# Reading a Binder Interface on a Response Regulator Domain

## The site and its chemistry

The target is a response regulatory domain-containing protein from Pseudomonadota, a member of a family best known for passing on signals by phosphorylation of an aspartate. The site poses a mixed chemical problem. One helix presents a row of arginines (Arg11, Arg18, Arg19, Arg22) interrupted by Asn12, Asp14 and Met15. Beside it lies a loop region running through Thr100, Lys101, Pro102, Val103 and Asp104. A binder must therefore answer positive charge on one side, an exposed proline and an acid on the other, and a small greasy patch between them.

Target sequence: MKLLLAEDDLRNRDMLSRRLRRRGLDVIEAVDGLEAVSAAQQSSPDIILMDLAMPNMNGWDAIERIRSHDVSTPIIVLTAHSLNGERARALSLGAQAYLTKPVDFDALLDTLEKLANP

The binder is a 93-residue minibinder that meets this site with its helices 2 and 4.

Starting binder sequence: NNMIDERKEILMSKAESEEDRKVTEMMINDLRLMDKYRPELAQKFMNQLMEVIKTSKTPEELFERVAKLMMPVQYAAALVEEEVEREKKRRNQ

Backbone model:
Amino acid sequence: MKLLLAEDDLRNRDMLSRRLRRRGLDVIEAVDGLEAVSAAQQSSPDIILMDLAMPNMNGWDAIERIRSHDVSTPIIVLTAHSLNGERARALSLGAQAYLTKPVDFDALLDTLEKLANP
Amino acid sequence: NNMIDERKEILMSKAESEEDRKVTEMMINDLRLMDKYRPELAQKFMNQLMEVIKTSKTPEELFERVAKLMMPVQYAAALVEEEVEREKKRRNQ
Repeated sequence: MKLLLAEDDLRNRDMLSRRLRRRGLDVIEAVDGLEAVSAAQQSSPDIILMDLAMPNMNGWDAIERIRSHDVSTPIIVLTAHSLNGERARALSLGAQAYLTKPVDFDALLDTLEKLANP
Repeated sequence: NNMIDERKEILMSKAESEEDRKVTEMMINDLRLMDKYRPELAQKFMNQLMEVIKTSKTPEELFERVAKLMMPVQYAAALVEEEVEREKKRRNQ
């Protein structure tokens, strides 16, 4: 399974990449929304893990751009806050799941399994 | 480990939301992993957690600071997991 991970914090990105790769995932990293949009187009990932707060292009704008070309690839949103407005907005833009930080890795794996086997 | 269980009990007694309980379980799980394979590293984070417990004035402040501590704890736990896997592969060769 090829996963695009968009996260600007080096330590969080490295932590997630290490754990995901240990589970056999092929992880493509992006450090901002612009890289995330470009990688989504070039690599055709099976699933996208998208942080909302990133420099240059935030996760909201990245989701919108990705969805202008791709309506089907599952997107999981990561955020520092569990606000109802953010969840509703993410879902309205085409995200399939919403997880809070600090990331519960067991919950992330469960979400990945659900979205890979709908 | 008695020290990890003590800290879990303190945090659970002060938890006011499902989010507080979830971050507690995450912290405790990573501390147990570290204690098993790198007990000195686990002790370092347990000391930092106790300092957070002792110096926080409200449950809201406590869990905000626990969440901030969770990032370096998660990173350390990921490195420990990687070391464990490398050791298993070396033994199987």

Every structure and every change in binding described here is a computer model's prediction; none has been observed in an experiment. Both chains have an Arg19, so watch which protein is meant.

## The arginine row

The first mutant changes glutamate 82 to glutamine. In the baseline, the binder's Glu82, on helix 4, forms a salt bridge with the target's Arg18. The mutant is predicted to bind more weakly, and the baseline stays as it is. The model does not settle on a reliable placement, so no new contacts can be read. A likely reason is charge: glutamine is close to glutamate in size but neutral, so it cannot form the salt bridge.

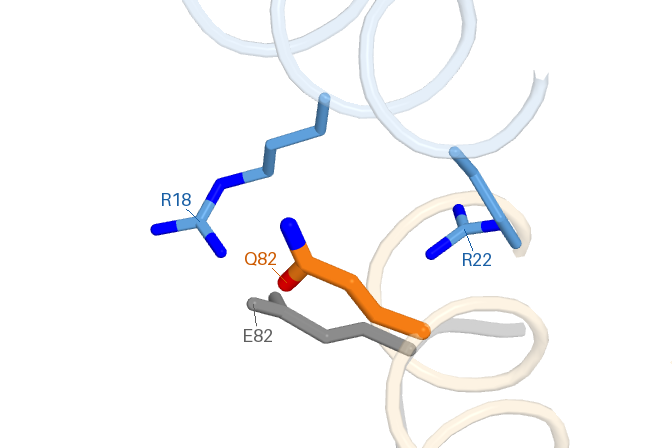
Glutamate 82 to glutamine, near the target's Arg18 and Arg22, with the old side chain in gray, the new one in orange and the target's residues in blue. Dashes in these pictures mark polar contacts in a single prediction; only those that persist from model to model count as bonds in the text.

## The loop from Thr100 to Asp104

The next mutant pairs glutamate 19 to arginine, on helix 2, with methionine 70 to alanine, on helix 4. Glu19 only grazes the target's Ser82, while Met70 lies against Pro102. This pair is predicted to bind more tightly, and both replacements enter the baseline. The new Arg19 side chain hydrogen-bonds to the backbone of the target's Lys101, and Ala70 still touches Pro102. The binder's Met71 now reaches Lys101 and Pro102, although its Asp30 loses a salt bridge with the target's Arg19. Arginine's long, polar side chain may help by reaching the loop, but the pair was tested together and the credit cannot be divided.

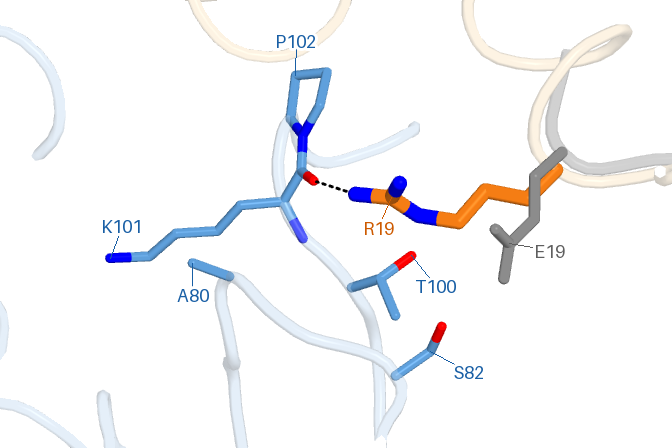
Glutamate 19 to arginine, beside the target's Ala80, Ser82, Thr100, Lys101 and Pro102.

Another mutant changes arginine 19 to lysine and lysine 22 to glutamine. The binder's Arg19 holds the Lys101 backbone, and Lys22, also on helix 2, packs against Asp104 and forms a salt bridge with it. The mutant is expected to be a much weaker binder, so the baseline is kept. No trustworthy arrangement emerges to show what the new side chains do. One plausible factor is that neutral glutamine cannot replace the charge pairing with Asp104; the effect of lysine 19 remains unseparated.

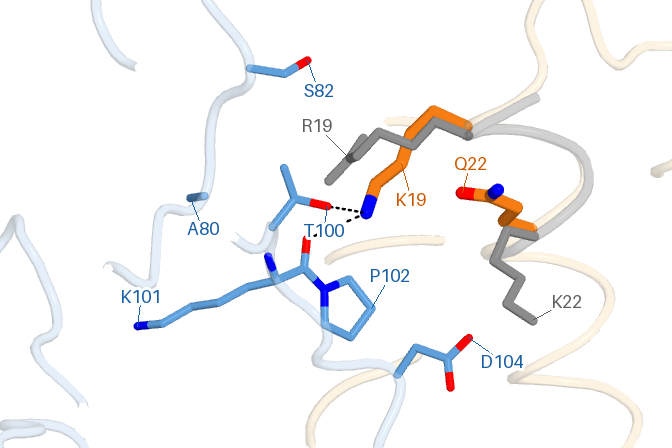
Arginine 19 to lysine and lysine 22 to glutamine, near the target's Lys101, Pro102 and Asp104.

## Between the arginines and the loop

This mutant carries lysine 22 to histidine, alanine 67 to phenylalanine, glutamate 81 to tyrosine and glutamate 82 to aspartate. Lys22 pairs with Asp104, Ala67 grazes Pro102, Glu81 bridges to the target's Arg19 and Arg22, and Glu82 bridges to Arg18. The modelled interface deteriorates, and the baseline is unchanged. His22 still packs against and hydrogen-bonds to Asp104, and Asp82 bridges to Arg18 and Arg22. Phe67 finds no lasting contact, while Tyr81 merely packs on Arg22. Tyrosine's lack of negative charge may contribute, but contacts at Ala70, Met71 and Tyr75 also slip away, and no replacement can be singled out.

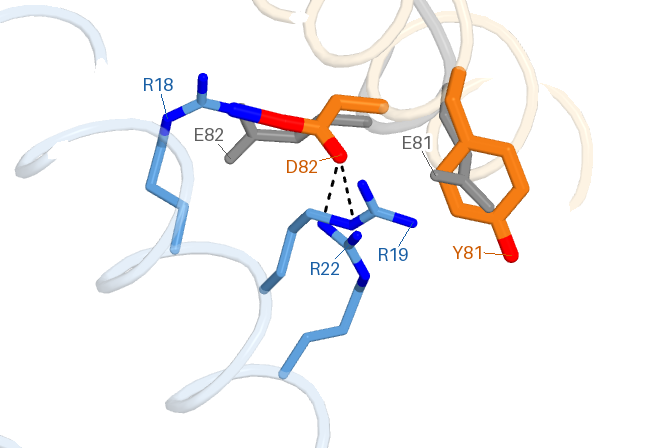
Glutamate 82 to aspartate and glutamate 81 to tyrosine, facing the target's Arg18, Arg19 and Arg22.

Next, methionine 71 and glutamine 74 both become tyrosine. Met71 packs against the target's Asn12, Lys101 and Pro102; Gln74 rests on Met15 while its side chain hydrogen-bonds to the Val103 backbone. The double mutant is predicted to bind far more weakly and is not carried forward. The model gives no dependable position for either ring. Size is a reasonable suspect, since two bulky aromatic groups replace slimmer side chains at neighboring parts of the interface.

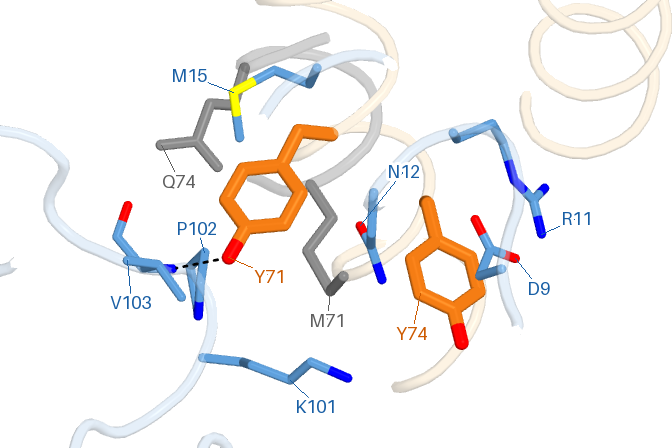
Methionine 71 and glutamine 74 to tyrosine, near the target's Asn12, Met15, Lys101, Pro102 and Val103.

A single replacement follows: alanine 70 to arginine. Ala70 makes a small, nonpolar contact with Pro102. The modelled interface deteriorates sharply, and alanine stays in the baseline. Where the arginine would go is not resolved with any confidence. Because this is the only change, the loss belongs to it, and the probable cause is a long, charged side chain placed where a small nonpolar one meets proline.

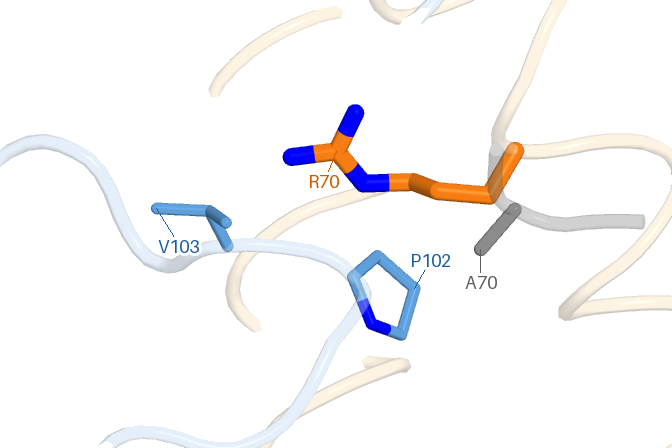
Alanine 70 to arginine, beside the target's Pro102 and Val103.

## Around Met15 and Asp14

Here alanine 78, on helix 4, becomes phenylalanine. The alanine touches only the target's Arg19. This mutant is predicted to bind far more tightly, and Phe78 joins the baseline. The ring now packs on Met15, Arg18 and Arg19. The binder's Arg19 also gains packing on Thr100, even though Glu81 loses its bridge to Arg22 and the binder's Arg86 comes near Arg18, a pairing of like charges. A broad nonpolar ring probably covers this surface in a way that a single methyl group cannot, and as the only replacement it earns the credit.

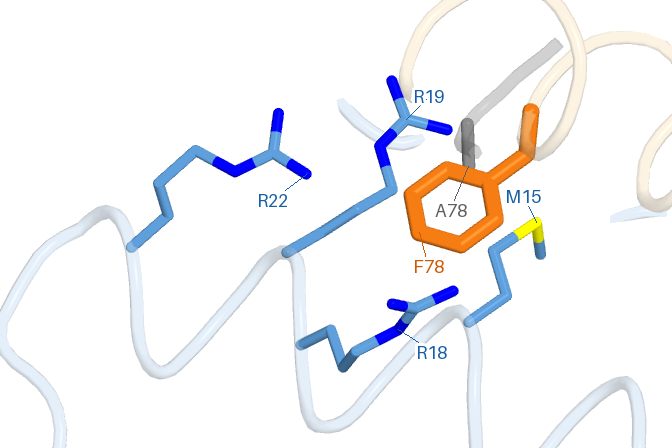
Alanine 78 to phenylalanine, against the target's Met15, Arg18 and Arg19.

The following mutant combines tyrosine 75 to phenylalanine, phenylalanine 78 to tyrosine, leucine 79 to valine and glutamate 82 to alanine. Tyr75 packs on Arg11, Asp14 and Met15 and hydrogen-bonds to Asp14. Phe78 covers Met15 and its neighboring arginines, Leu79 grazes Arg18, and Glu82 bridges to Arg18 and Arg22. Predicted binding becomes much weaker, so the baseline stands. The binder shifts in the model. Phe75 keeps only Arg11, Tyr78 retains the packing of its predecessor, and Val79 and Ala82 make no steady contact. The likeliest losses are polar: phenylalanine has no hydroxyl to offer Asp14, and alanine has no charge for the arginines.

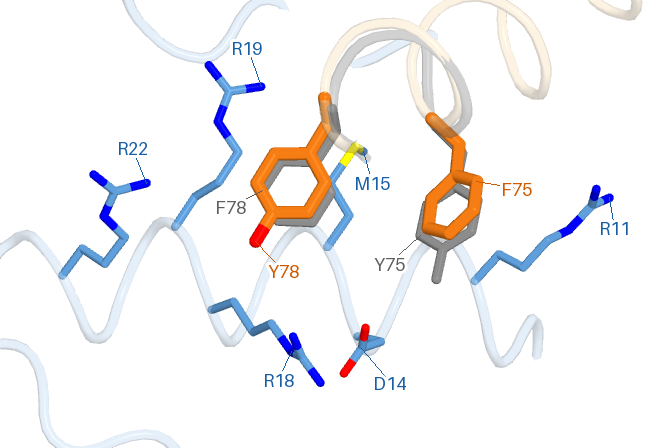
Phenylalanine 78 to tyrosine and tyrosine 75 to phenylalanine, near the target's Arg11, Asp14, Met15, Arg18 and Arg19.

## From Asp9 to Asn12, and across to the loop

The next mutant brings serine 17 to threonine, glutamate 40 to lysine, methionine 71 to glutamate and proline 72 to leucine. Only Met71 touches the target beforehand, packing on Lys101 and Pro102. The mutant is expected to be a stronger binder, and all these replacements move into the baseline. Glu71 keeps that packing and adds a hydrogen bond to Asn12, though it sits near the like-charged Asp9. Leu72 packs on Arg11, while positions 17 and 40 remain away from the target. Glutamate's ability to hydrogen-bond where methionine cannot may help, but the gain belongs to the group.

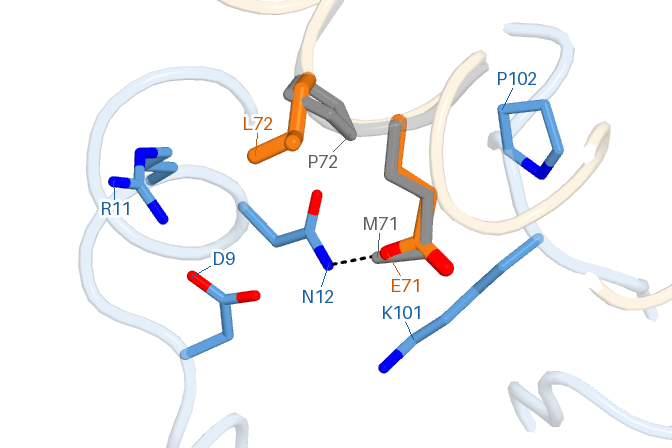
Methionine 71 to glutamate and proline 72 to leucine, near the target's Asp9, Arg11, Asn12, Lys101 and Pro102.

Valine 23 to isoleucine and tyrosine 75 to leucine make up the next mutant. Val23, on helix 2, lies on Pro102; Tyr75 packs around Asp14 and hydrogen-bonds to it. The pair is predicted to bind far more weakly, and the baseline does not move. Ile23 keeps its place on Pro102. Leu75 packs on Arg11, Asn12 and Met15 but loses Asp14 altogether, and the contacts of Glu71 with Asn12 and Leu72 with Arg11 vanish too. The missing hydroxyl at position 75 is the plainest candidate.

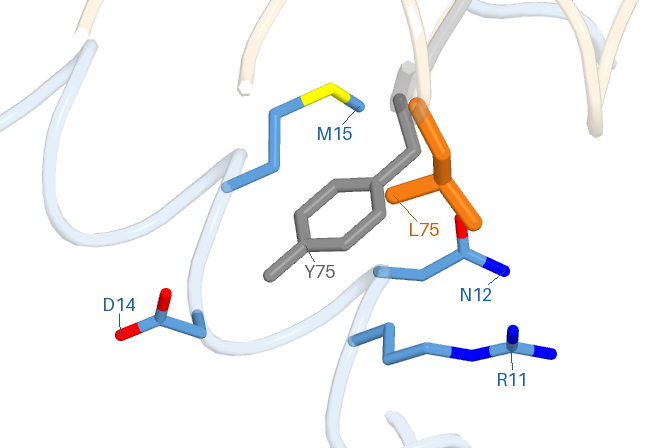
Tyrosine 75 to leucine, near the target's Arg11, Asn12, Asp14 and Met15.

Now arginine 19 becomes tyrosine, valine 23 tryptophan, alanine 67 tryptophan and alanine 70 phenylalanine. The binder's Arg19 hydrogen-bonds to the backbone of Ala80 and Lys101 and packs on Thr100; Val23 and Ala70 pack on Pro102, which Ala67 grazes along with Lys101. The modelled interface worsens greatly, leaving the baseline intact. Trp23 gains packing on Thr100 and a side-chain hydrogen bond to the Pro102 backbone, and Phe70 stays on Pro102. Yet Tyr19 loses the target, Trp67 only grazes it, and contacts from Met26 and Glu71 drop out. So many large rings may crowd this loop, although no single one can be blamed.

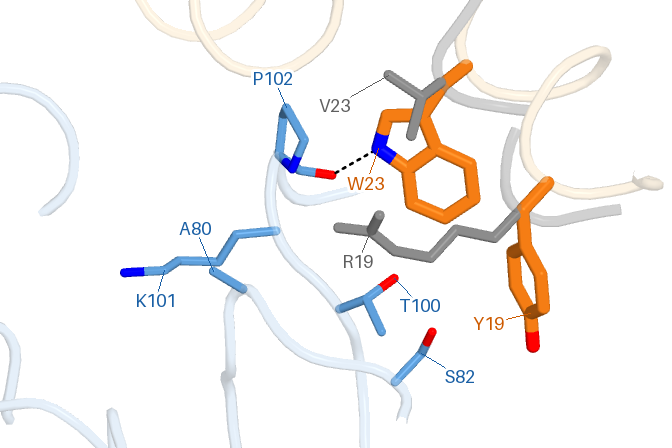
Arginine 19 to tyrosine and valine 23 to tryptophan, along the target's Ala80, Thr100, Lys101 and Pro102.

## The Met15 surface again

This mutant makes one replacement, phenylalanine 78 to histidine, at the ring that packs on Met15, Arg18 and Arg19. It is expected to be a far weaker binder, and phenylalanine is retained. The histidine cannot be placed reliably. Histidine is also aromatic, but it is smaller and more polar, which probably suits this greasy contact less well.

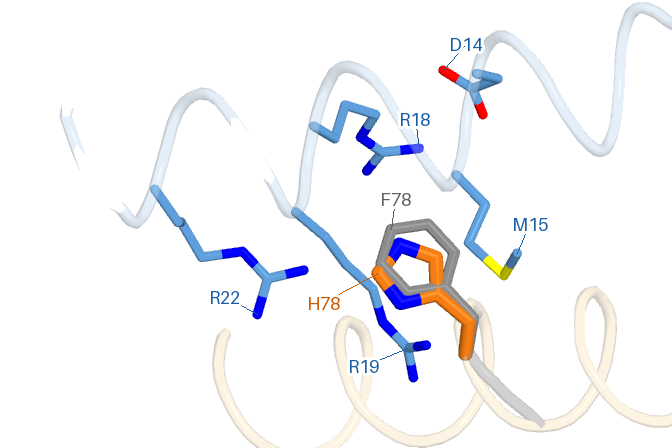
Phenylalanine 78 to histidine, near the target's Met15, Arg18 and Arg19.

Lysine 22 to isoleucine, leucine 72 to asparagine, tyrosine 75 to tryptophan and leucine 79 to isoleucine come together next. Lys22 pairs with Asp104, Leu72 packs on Arg11, Tyr75 packs on and hydrogen-bonds to Asp14, and Leu79 grazes Arg18. This combination is predicted to bind much more weakly and is set aside. Ile22 loses the target, Asn72 barely reaches Arg11, and Ile79 changes little. Trp75 preserves the packing but not the hydrogen bond. Uncharged isoleucine cannot pair with Asp104, which may be part of the cost.

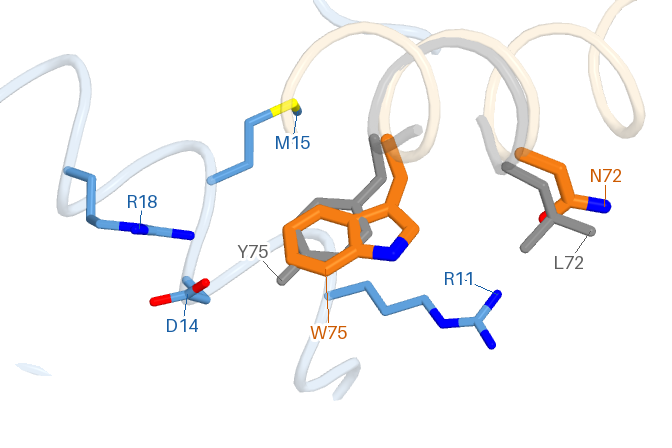
Tyrosine 75 to tryptophan and leucine 72 to asparagine, near the target's Arg11, Asp14 and Met15.

Phenylalanine 78 to glutamine is then joined by glutamate 82 to alanine. The first site packs on Met15 and the arginines beside it; the second bridges to Arg18 and Arg22. Together they make the modelled interface deteriorate severely, and neither is kept. No credible set of new contacts is available. The pair removes both a nonpolar ring and a negative charge, a plausible double loss whose shares are unknown.

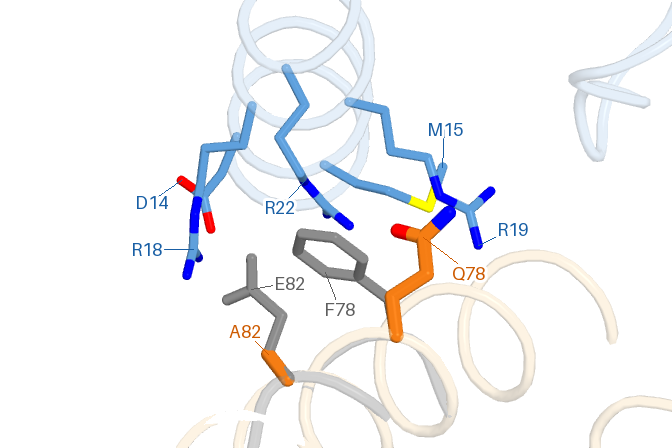
Phenylalanine 78 to glutamine and glutamate 82 to alanine, near the target's Met15, Arg18, Arg19 and Arg22.

## Loop and helix together

One mutant reverses a charge, arginine 19 to glutamate, and also changes alanine 70 to methionine. The binder's Arg19 holds the backbone of Ala80 and Lys101, while Ala70 touches Pro102. The mutant is expected to be a weaker binder, so the baseline persists. Glu19 just grazes Thr100, Met70 still packs on Pro102, and Glu71 loses its packing on Lys101. The shorter, oppositely charged side chain may explain the lost hydrogen bonds, but methionine's share is unclear.

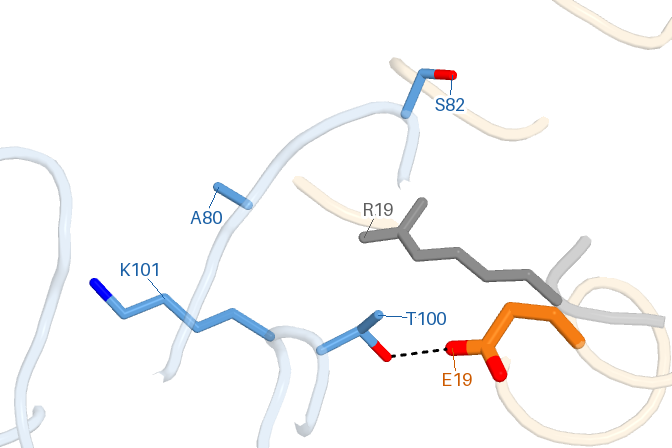
Arginine 19 to glutamate, near the target's Ala80, Thr100 and Lys101.

Another combines lysine 22 to tyrosine with glutamate 71 to lysine. Lys22 forms a salt bridge with Asp104; Glu71 hydrogen-bonds to Asn12 and packs on Lys101 and Pro102. Binding is predicted to be far weaker, and both original residues remain. On paper the new contacts look attractive: Tyr22 hydrogen-bonds to the backbone of Thr100, Pro102 and Asp104, and Lys71 forms a salt bridge with Asp9. However, Val23 and Ala70 leave Pro102. The contacts do not fully explain so large a drop, though the lost charge pairing with Asp104 may matter.

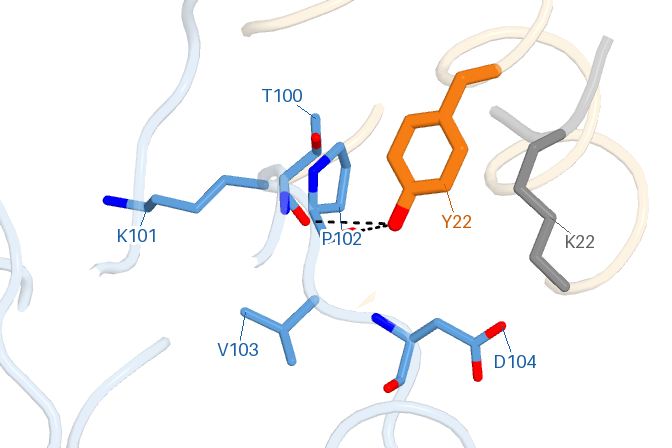
Lysine 22 to tyrosine, near the target's Thr100, Pro102 and Asp104.

Then come lysine 22 to valine, leucine 72 to isoleucine, glutamine 74 to lysine and phenylalanine 78 to asparagine. These sites respectively pair with Asp104, pack on Arg11, join Met15 to the Val103 backbone, and cover Met15 with its flanking arginines. The mutant is expected to bind much more weakly, and the baseline is untouched. The model offers no firm placement for any of them. Losing the charge at 22 and the nonpolar ring at 78 could both contribute.

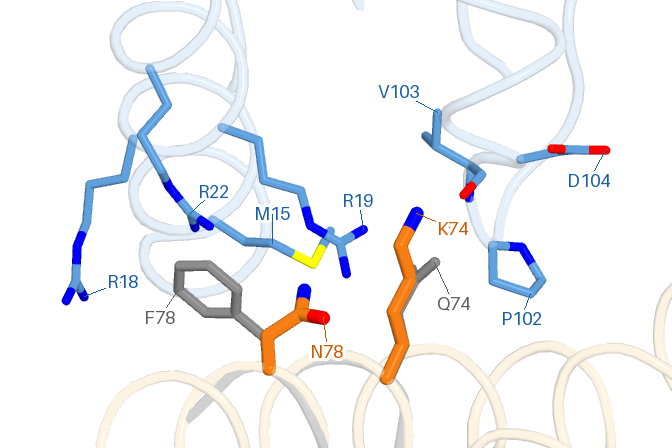
Phenylalanine 78 to asparagine and glutamine 74 to lysine, near the target's Met15, Arg18, Val103 and Asp104.

The last mutant changes glutamate 71 to asparagine, leucine 72 to glutamate, phenylalanine 78 to methionine and glutamate 81 to tyrosine. Glu71 hydrogen-bonds to Asn12, Leu72 packs on Arg11, Phe78 covers the Met15 surface, and Glu81 bridges to the target's Arg19. Predicted binding falls steeply, and the baseline holds. The binder adopts a different pose: Asn71 keeps the Asn12 hydrogen bond and packs on Met15, but the other new residues make no steady contact. Losing the aromatic ring may play a part, although a changed pose makes any one cause hard to isolate.

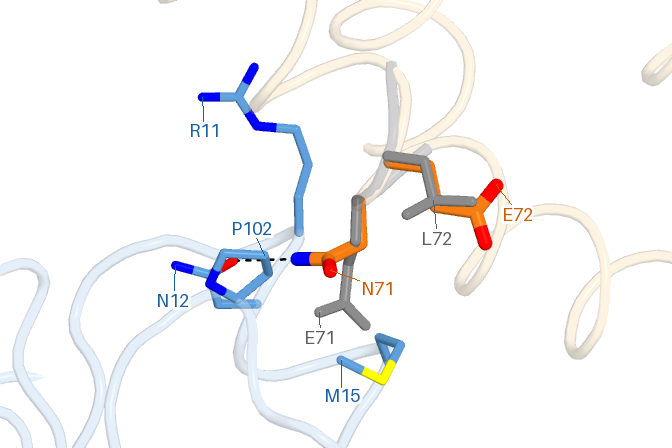
Glutamate 71 to asparagine and leucine 72 to glutamate, near the target's Arg11, Asn12, Met15 and Pro102.

## The complete interface

The overall best design is therefore the baseline that already contains Thr17, Arg19, Lys40, Ala70, Glu71, Leu72 and Phe78. It is predicted to bind far more tightly than the starting binder.

Final binder sequence: NNMIDERKEILMSKAETERDRKVTEMMINDLRLMDKYRPKLAQKFMNQLMEVIKTSKTPEELFERVAKLAELVQYAAFLVEEEVEREKKRRNQ

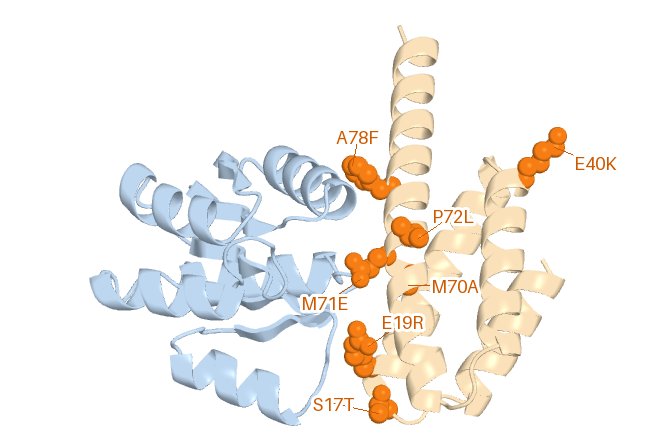
The whole final complex, with the target in pale blue, the binder in pale orange and the side chains that differ from the start as orange spheres.

## What this target wants from a binder

The predictions favor a binder that matches each part of the site with a different chemistry. The clearest lesson is at position 78, where a large nonpolar aromatic ring should cover Met15, Arg18 and Arg19. Alanine is too small, and histidine alone is predicted to be costly. Polar or nonaromatic substitutes also fare badly, but only in combinations.

Opposite the arginines, position 82 favors a glutamate; even neutral glutamine weakens the predicted binding. Glutamate 81 is sensibly kept for the same reason, though its replacements were never tested alone. Tyrosine at 75 offers both packing and a hydrogen bond to Asp14, and every substitute appears in a weaker combination.

Along the loop, position 70 should stay small and nonpolar beside Pro102; arginine there is clearly disfavored, while larger nonpolar groups remain unresolved. Lysine at 22 suits Asp104, and arginine at 19 suits the loop backbone, again with evidence from grouped changes. Glutamate at 71 and leucine at 72 arrived in a favorable group, so their separate value is unknown. Avoid removing charge opposite charge, placing long charged groups against Pro102, or trusting an attractive new contact without asking what the rest of the interface loses.